# Designing a minibinder for an Aphanocapsa feldmannii DUF4332 protein

The starting design is an 83-residue, three-helix minibinder against a DUF4332 domain-containing protein from Aphanocapsa feldmannii. The target sequence may be just one domain of that protein.

Target: MLPDVPRHLRQEARALEACGIDSWAALSRLDDGALARAVRLHGADLRRLRRLRGQALLMQGTGLAVHEAAALLYAGIADVKGLATSQPEQLHRHIGRLTRALGGRAIPCPSLATVQRWVVAARRCRG

Starting design: SRRREDEKEARKLRRELQRLIEEFRASPDNREKAEKVLEKLERLYEKISRLKKGKDSSPFERLVDFAEIMLDYIQIYLAKQAQ

In silico complex, binder last:
Amino acid sequence: MLPDVPRHLRQEARALEACGIDSWAALSRLDDGALARAVRLHGADLRRLRRLRGQALLMQGTGLAVHEAAALLYAGIADVKGLATSQPEQLHRHIGRLTRALGGRAIPCPSLATVQRWVVAARRCRG
Amino acid sequence: SRRREDEKEARKLRRELQRLIEEFRASPDNREKAEKVLEKLERLYEKISRLKKGKDSSPFERLVDFAEIMLDYIQIYLAKQAQ
């Protein structure tokens, strides 16, 4: 089963395992037809599968944790190139605006230092 | 209208999500309380997901994103405490 999957996505992780997918790298290579088969055969939710694949694509080569990749997807960063070309302060402010728009100051967001580490990791991955 | 009723329900659900975040932030180091918040949040997330299903540009779309962000962050926080 995919490692470190949040509890609310365990159904999708089980569906992927039933399709022979048990790593983030393998998930990153699936096309839309493969995801549709997981939905048809094992009852997973397509929107959630597409989200997991997006997380997998961001994680390749960067070392980002599952939840870090998720936050970047919410901020509109879809891949390593997009992260590597980001300005850390601008990205941090954007994530802050998004989380405040959704829930005010009640929702936690990553620090600037954390976002800087993400961008550095992405730049090292690209070379 | 249906859109107006959906917006009213979405505001209600947003307030519920906000109360759960505030509950978590009041005692973030209390694992038992944080687990209870997570259970309530999971149930609320499934409800919002059902209300959003099949609807384009609905007011529930932002709430799904918000709930997913909350679920991700709280679960990571709890995982760090277990170490």

Binder helix 2 lies along target R7, H8 and R48, meeting the arginines with E35, E42 and E46 and packing through L38 and Y45. Helix 3 pairs D65, E68 and D72 with target R47 and R51, while its F66, I69 and I76 rest against target L102, Y74 and H67.

All structures and binding effects here are computed estimates that experiments would have to confirm. Each round mutates the baseline, meaning the best binder so far.

## 1. L41N

With L41N, the binder is predicted to bind the target less readily. L41, in helix 2, has no steady contact with the target, yet the asparagine variant has no reliable docked position. Lost contacts cannot explain this. The leucine may support the binder's own fold, a job a polar side chain would do poorly. The baseline keeps L41.

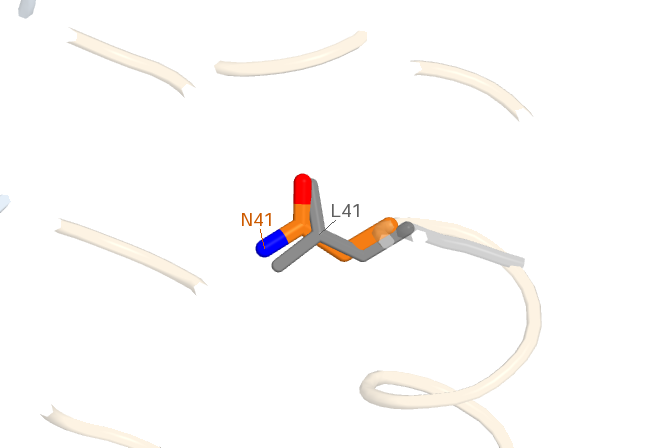
L41N overlaid on the earlier pose, with the old side chain gray and the new one orange; target residues, blue in these close-ups, are too distant to appear here. Only one of the repeated predictions is pictured each time, with dashes for its possible hydrogen bonds; only those that persist from model to model count as bonds in the text.

## 2. E39D

E39D is expected to improve binding. The helix 2 glutamate only grazes target R7, whereas aspartate forms a salt bridge with it, and binder E42 picks up packing against target H8. The charge is unchanged, so the likely benefit is that the shorter side chain places its carboxylate better. E39D joins the baseline.

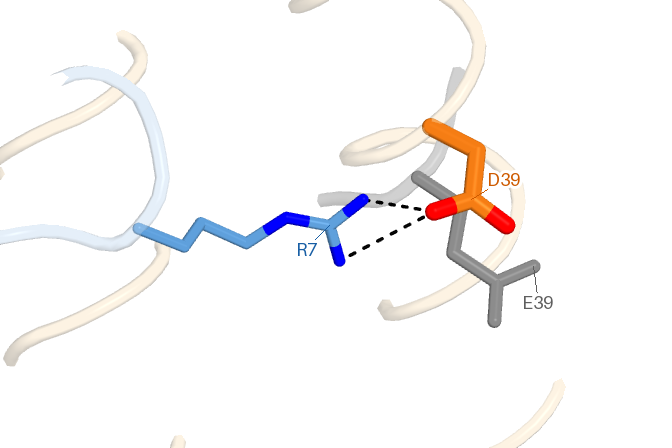
E39D with target R7.

## 3. E42D

E42D comes out as a large predicted loss for binding. E42, a turn further along helix 2, forms a salt bridge with target R7 and packs against target H8. With aspartate there, no convincing complex emerges. The same shortening that helps at position 39 probably leaves this acid short of its partners. E42 stays.

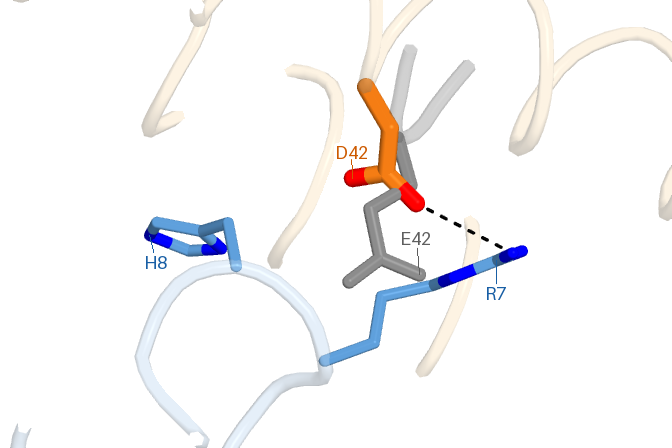
E42D with target R7 and H8.

## 4. E68L

Carrying E68L, the binder is modelled as binding much less readily. Binder E68, in helix 3, forms salt bridges with target R47 and R51, and both hydrogen-bonds to and packs on target Y74. The leucine variant cannot be placed with confidence. Leucine offers neither charge nor hydrogen bonding, which presumably makes it a poor neighbor for the arginines. The mutation is dropped.

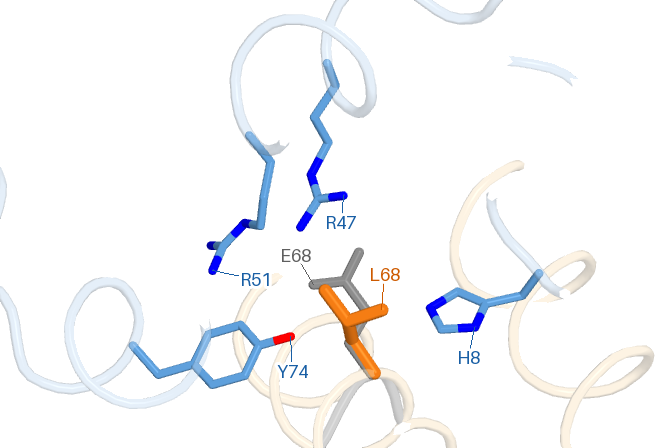
E68L overlaid on the earlier pose, with target H8, R47, R51 and Y74.

## 5. D65N

D65N is expected to strengthen binding. In helix 3, a salt bridge to target R47 becomes a hydrogen bond to the same residue, and binder K80 gains packing on target P108. A neutral polar partner seems sufficient here, perhaps because binder E68 already offers R47 a negative charge. The contacts alone do not show why it is preferred. D65N is carried forward.

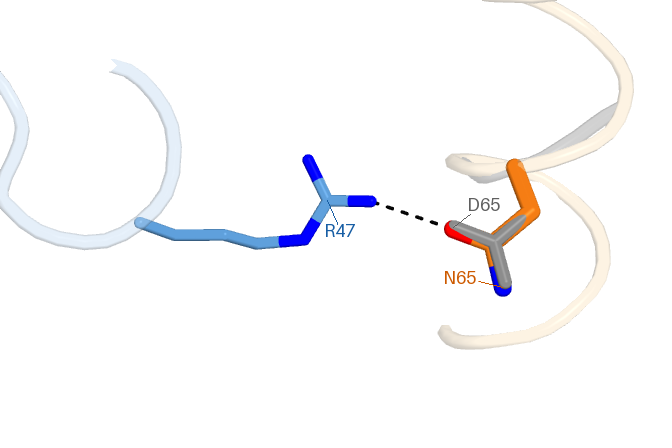
D65N with target R47, the old binder overlaid on the new pose.

## 6. D72L

The prediction for D72L is a major loss for binding. D72, in the middle of helix 3, forms a salt bridge with target R51 and meets target Y74 through a hydrogen bond and packing. Leucine replaces all this with packing on target A70. Binder E68 gains a hydrogen bond to Y74, while binder K80 leaves target P108. A little nonpolar contact apparently cannot replace a carboxylate in this polar spot. D72 is retained.

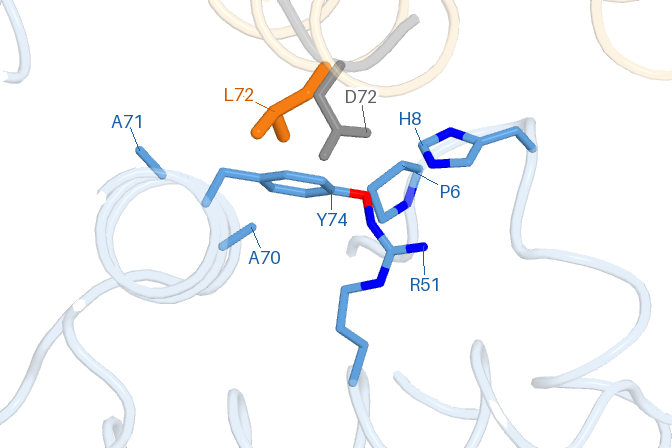
D72L with nearby target residues, including R51, A70 and Y74.

## 7. F24L

With F24L, the binder is predicted to engage the target far less readily. In the current baseline, F24 of helix 1 packs on I107 in a target loop, and leucine touches target A106 instead. Other packing disappears too: binder P28 on target A106, binder D72 on target Y74, and binder Y73 on target T99. The larger ring may help seat the binder, which would explain losses so far from the mutation. F24 stays.

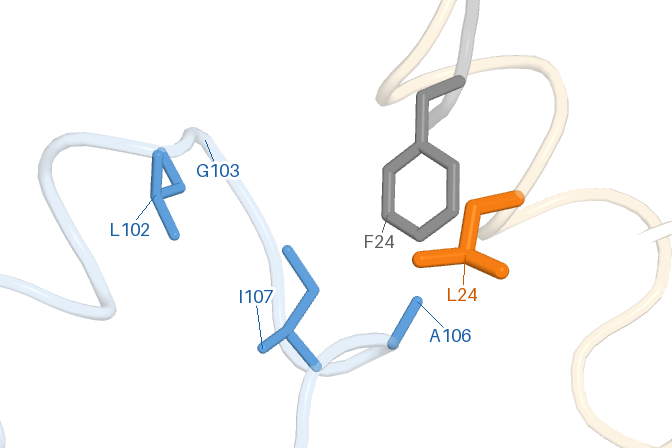
F24L with target L102, G103, A106 and I107.

## 8. I76L

I76L is expected to improve binding. Isoleucine at this helix 3 position packs on target H67, while leucine also reaches target E68 and P110. Leucine branches further from the backbone, which plausibly suits this recess better.

The pose shifts as well. Binder F66 gains packing on target A101 and binder D72 on target A70, and the hydrogen bond to target Y74 passes from D72 to binder E68. That glutamate loses its salt bridge with target R51, and binder P28 leaves target A106. The benefit may therefore reflect the new seating as well as the local fit. I76L enters the baseline.

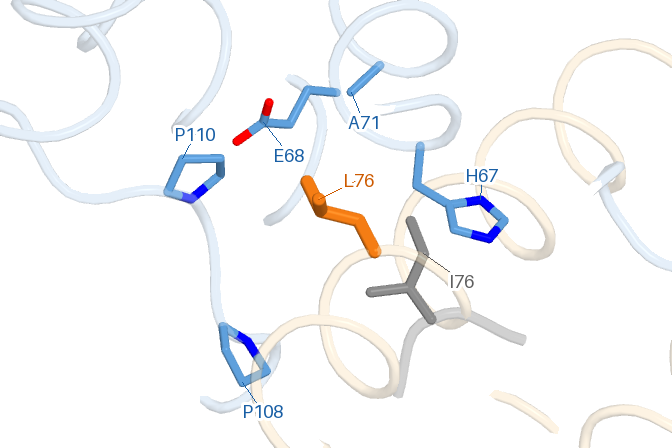
I76L with nearby target residues, including H67, E68 and P110.

## 9. K80Y

K80Y is a computed gain for binding. The lysine, near the end of helix 3, sits close to the like charge of target R117. Tyrosine removes that likely repulsion, hydrogen-bonds to target E68 and W118, and packs on target E68 and T114. Binder I21 also gains packing on target I107. A neutral ring with a polar tip appears well matched to this mixed surface. K80Y is carried forward.

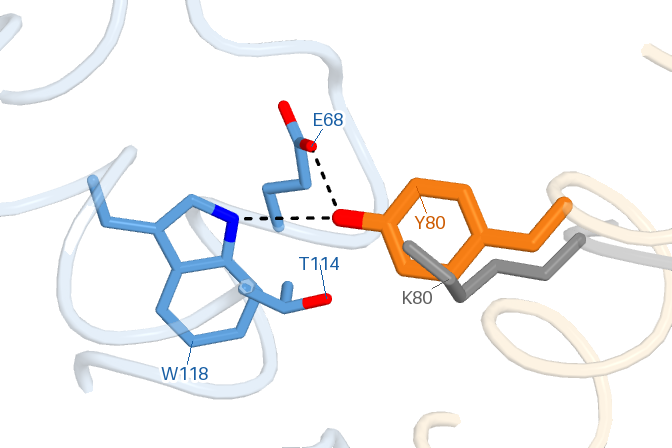
K80Y with target E68, T114 and W118.

## 10. I69M

Given I69M, the binder is predicted to bind less readily. I69, in helix 3, packs on target Y74, and methionine keeps that contact while extending to target L98, T99 and L102. The broader contact does not explain the outcome. Possibly the long, flexible chain costs more to hold in place than the compact isoleucine. The baseline keeps I69.

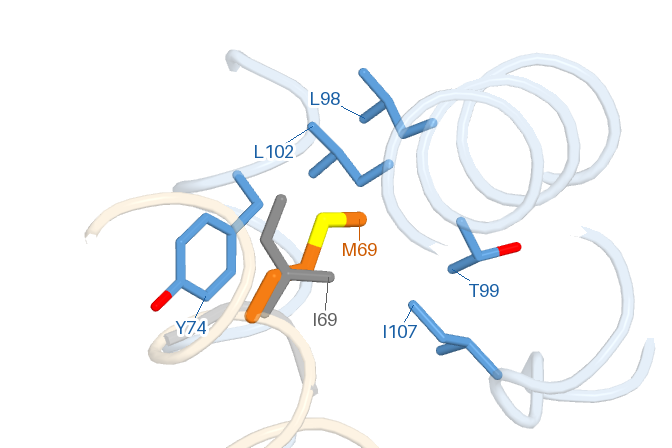
I69M with target Y74, L98, T99, L102 and I107.

## 11. Y73L

Y73L is expected to weaken binding. Y73 reaches from helix 3 to pack among target A71, I95, T99, I107 and P110, and hydrogen-bonds to the A71 backbone. Leucine only brushes A71, T99 and I107, and is probably too small for the pocket, besides lacking the hydroxyl.

Binder F24, R25 and I69 gain packing on target I107, A106 and L102 respectively, and R25 moves away from the like charge of target R105. Binder R14 and Q18, however, lose their packing on L102. Y73 is kept.

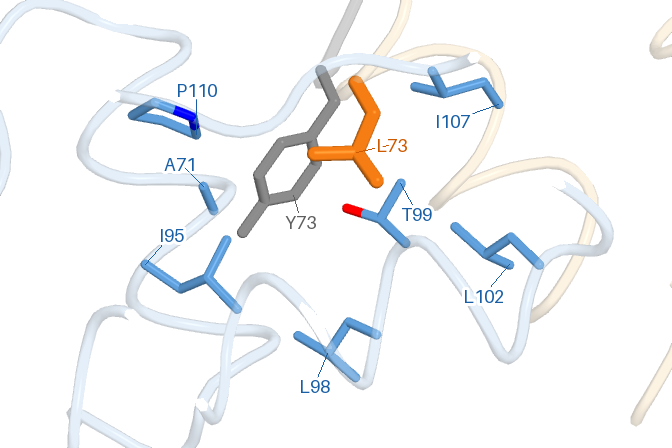
Y73L with nearby target residues, including A71, I95, T99, I107 and P110.

## 12. L38W

L38W amounts to a severe predicted loss for binding. L38, in helix 2, packs against target R7, and the tryptophan variant yields no dependable pose. Tryptophan often stacks well on arginine, but here its bulk may crowd R7 or the binder's surrounding acids. The mutation is dropped.

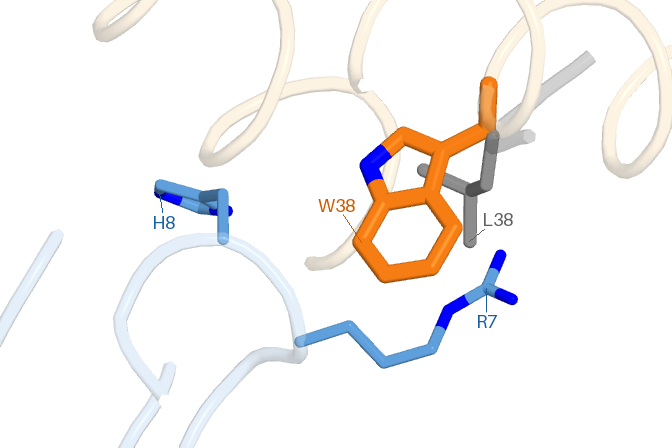
L38W with target R7 and H8.

## 13. I21V

With I21V, the binder is predicted to bind about as before. I21, in helix 1, packs on target R105 and I107, and valine keeps only the I107 contact. Binder I69 gains packing on target L98, while binder Q18 loses it on target L102. The position seems to tolerate a slightly smaller hydrophobic side chain. With no clear gain, I21 stays.

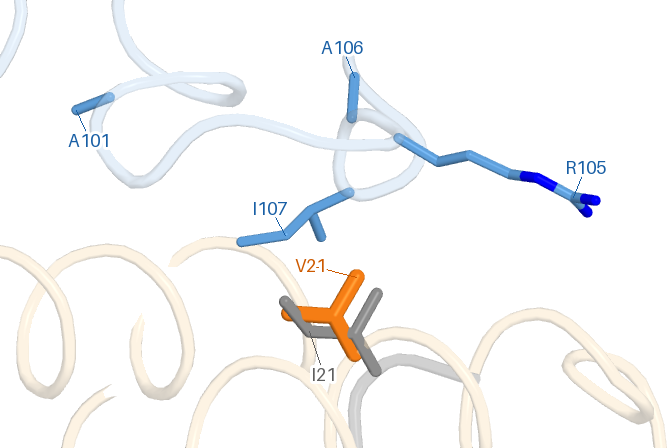
I21V with target A101, R105, A106 and I107.

## 14. Y45L

Y45L is expected to reduce binding. Y45, in helix 2, packs on target H8 and R48 and hydrogen-bonds to R48. Leucine retains only the H8 packing. Binder E46 and S49 lose their salt bridge and hydrogen bond to R48, and binder Q18 leaves target L102. This suggests that the tyrosine holds R48 where its other partners can reach it. Y45 is retained.

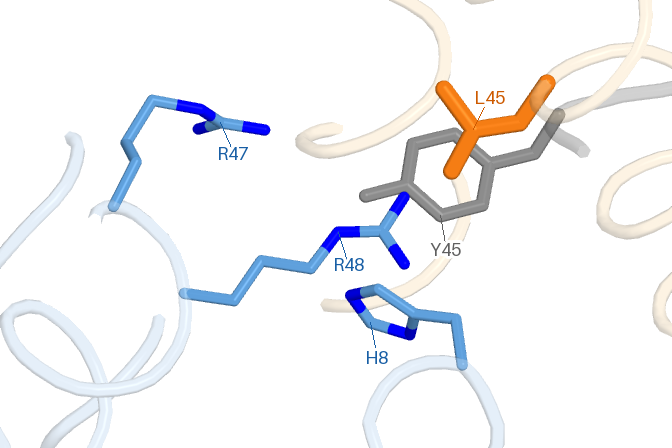
Y45L with target H8, R47 and R48.

## 15. D72S

D72S registers as a large computed loss for binding. In this baseline, binder D72 packs on target A70 and Y74 and hydrogen-bonds to Y74, with no salt bridge to target R51. The serine variant finds no trustworthy pose. Since leucine also fares badly here, neither nonpolar bulk nor a small hydroxyl seems able to stand in for aspartate's reach and carboxylate. D72 stays.

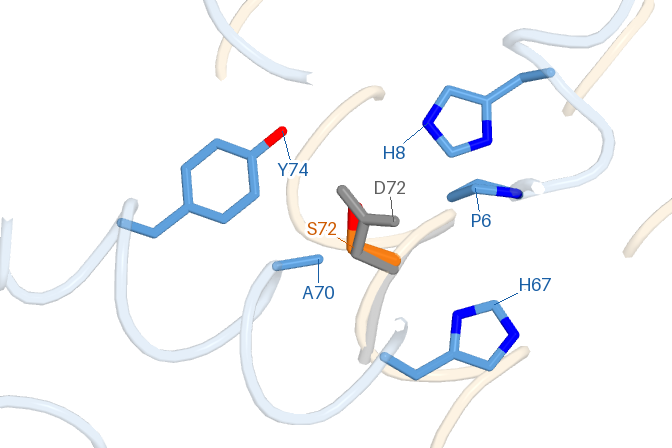
D72S overlaid on the earlier pose, with target P6, H8, H67, A70 and Y74.

## 16. Y80F

Carrying Y80F, the binder is predicted to bind far less readily. Removing the hydroxyl ends the hydrogen bonds to target E68 and W118, and the ring leaves target E68 and T114 for P110. Binder Y73 gains packing on target L102, but binder R14 and Q18 lose theirs, and binder I21 comes off target I107. As only the hydroxyl differs, it probably anchors the ring and helps position the binder. The baseline keeps Y80.

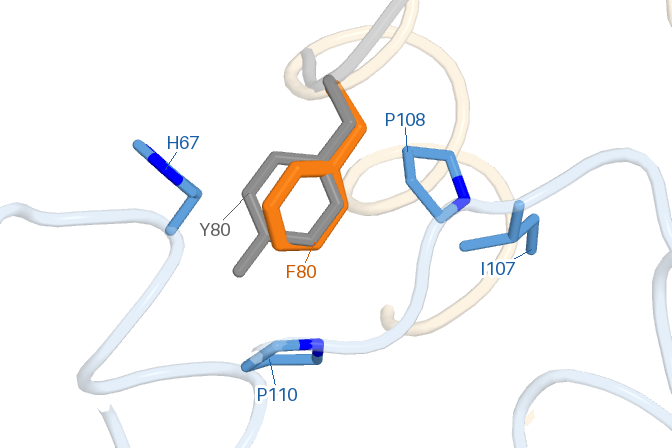
Y80F with target H67, I107, P108 and P110, the old binder overlaid on the new pose.

## 17. Y77L

Y77L is expected to weaken binding sharply. Tyrosine and leucine at this helix 3 position both pack on target P108, so the local contact does not account for the drop. Elsewhere, binder F66 moves from target A101 to G103, and binder I69 gains packing on target L102 as binder R14 and Q18 lose it. A flat ring may cover the proline better or support the binder's own helices. Y77 stays.

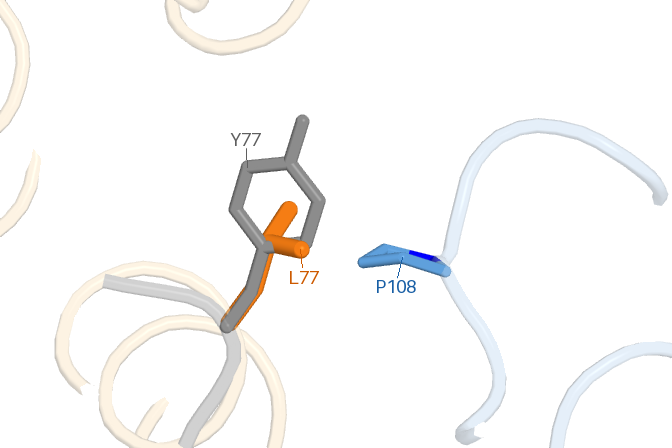
Y77L with target P108.

## 18. S49Q

The modelled effect of S49Q is a large loss for binding. S49, in helix 2, hydrogen-bonds to target R48, which glutamine hardly reaches in a useful way, making only a glancing contact. Binder E46 loses its salt bridge to R48, binder Q75 its hydrogen bond to target H8, and binder Q18 its packing on target L102. The longer side chain may disturb the close arrangement around R48. S49 is retained.

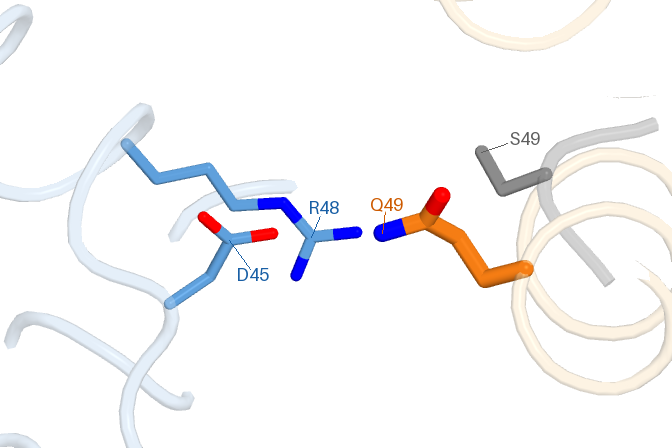
S49Q with target D45 and R48.

## The best design

The best design is the baseline from round 9, carrying E39D+D65N+I76L+K80Y. Its predicted binding is far better than that of the start, and its interface is modelled with confidence.

Final design: SRRREDEKEARKLRRELQRLIEEFRASPDNREKAEKVLDKLERLYEKISRLKKGKDSSPFERLVNFAEIMLDYIQLYLAYQAQ

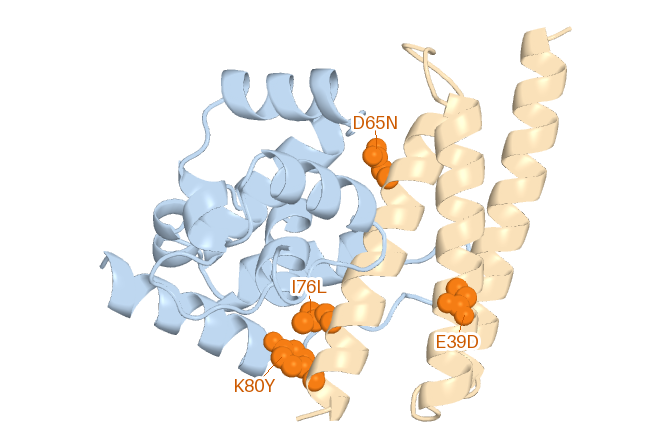
The final complex, with the target pale blue, the binder pale orange and the side chains that differ from the start shown as orange spheres.

## What this target wants from a binder

Along helix 2, the predictions favor acids of the right length around target R7: aspartate at binder position 39 and glutamate at 42, with leucine at 38 and the existing E35 alongside. At target R48, they favor tyrosine at 45 and a small serine at 49, which appear to support the salt bridge from binder E46.

On helix 3, they favor neutral asparagine at 65 and glutamate at 68 facing target R47, with isoleucine at 69 and aspartate at 72 against target Y74. Further along, the preferred residues are tyrosine at 73 in the pocket by target A71, leucine at 76 against target H67 and P110, and tyrosine at 77 on target P108. Position 80 does best with tyrosine, whose hydroxyl reaches target E68 and W118.

Helix 1 covers the target loop around L102 to P108. Phenylalanine is favored at binder position 24, while 21 accepts isoleucine or valine.

The predictions argue against replacing the interface aromatics with leucine, removing the acids at 68 and 72, or adding bulk at 38 and 49. They also disfavor lysine at 80, near target R117, and asparagine at 41, even though that position makes no steady target contact. Touching more of the target, as methionine does at 69, is not enough to improve predicted binding.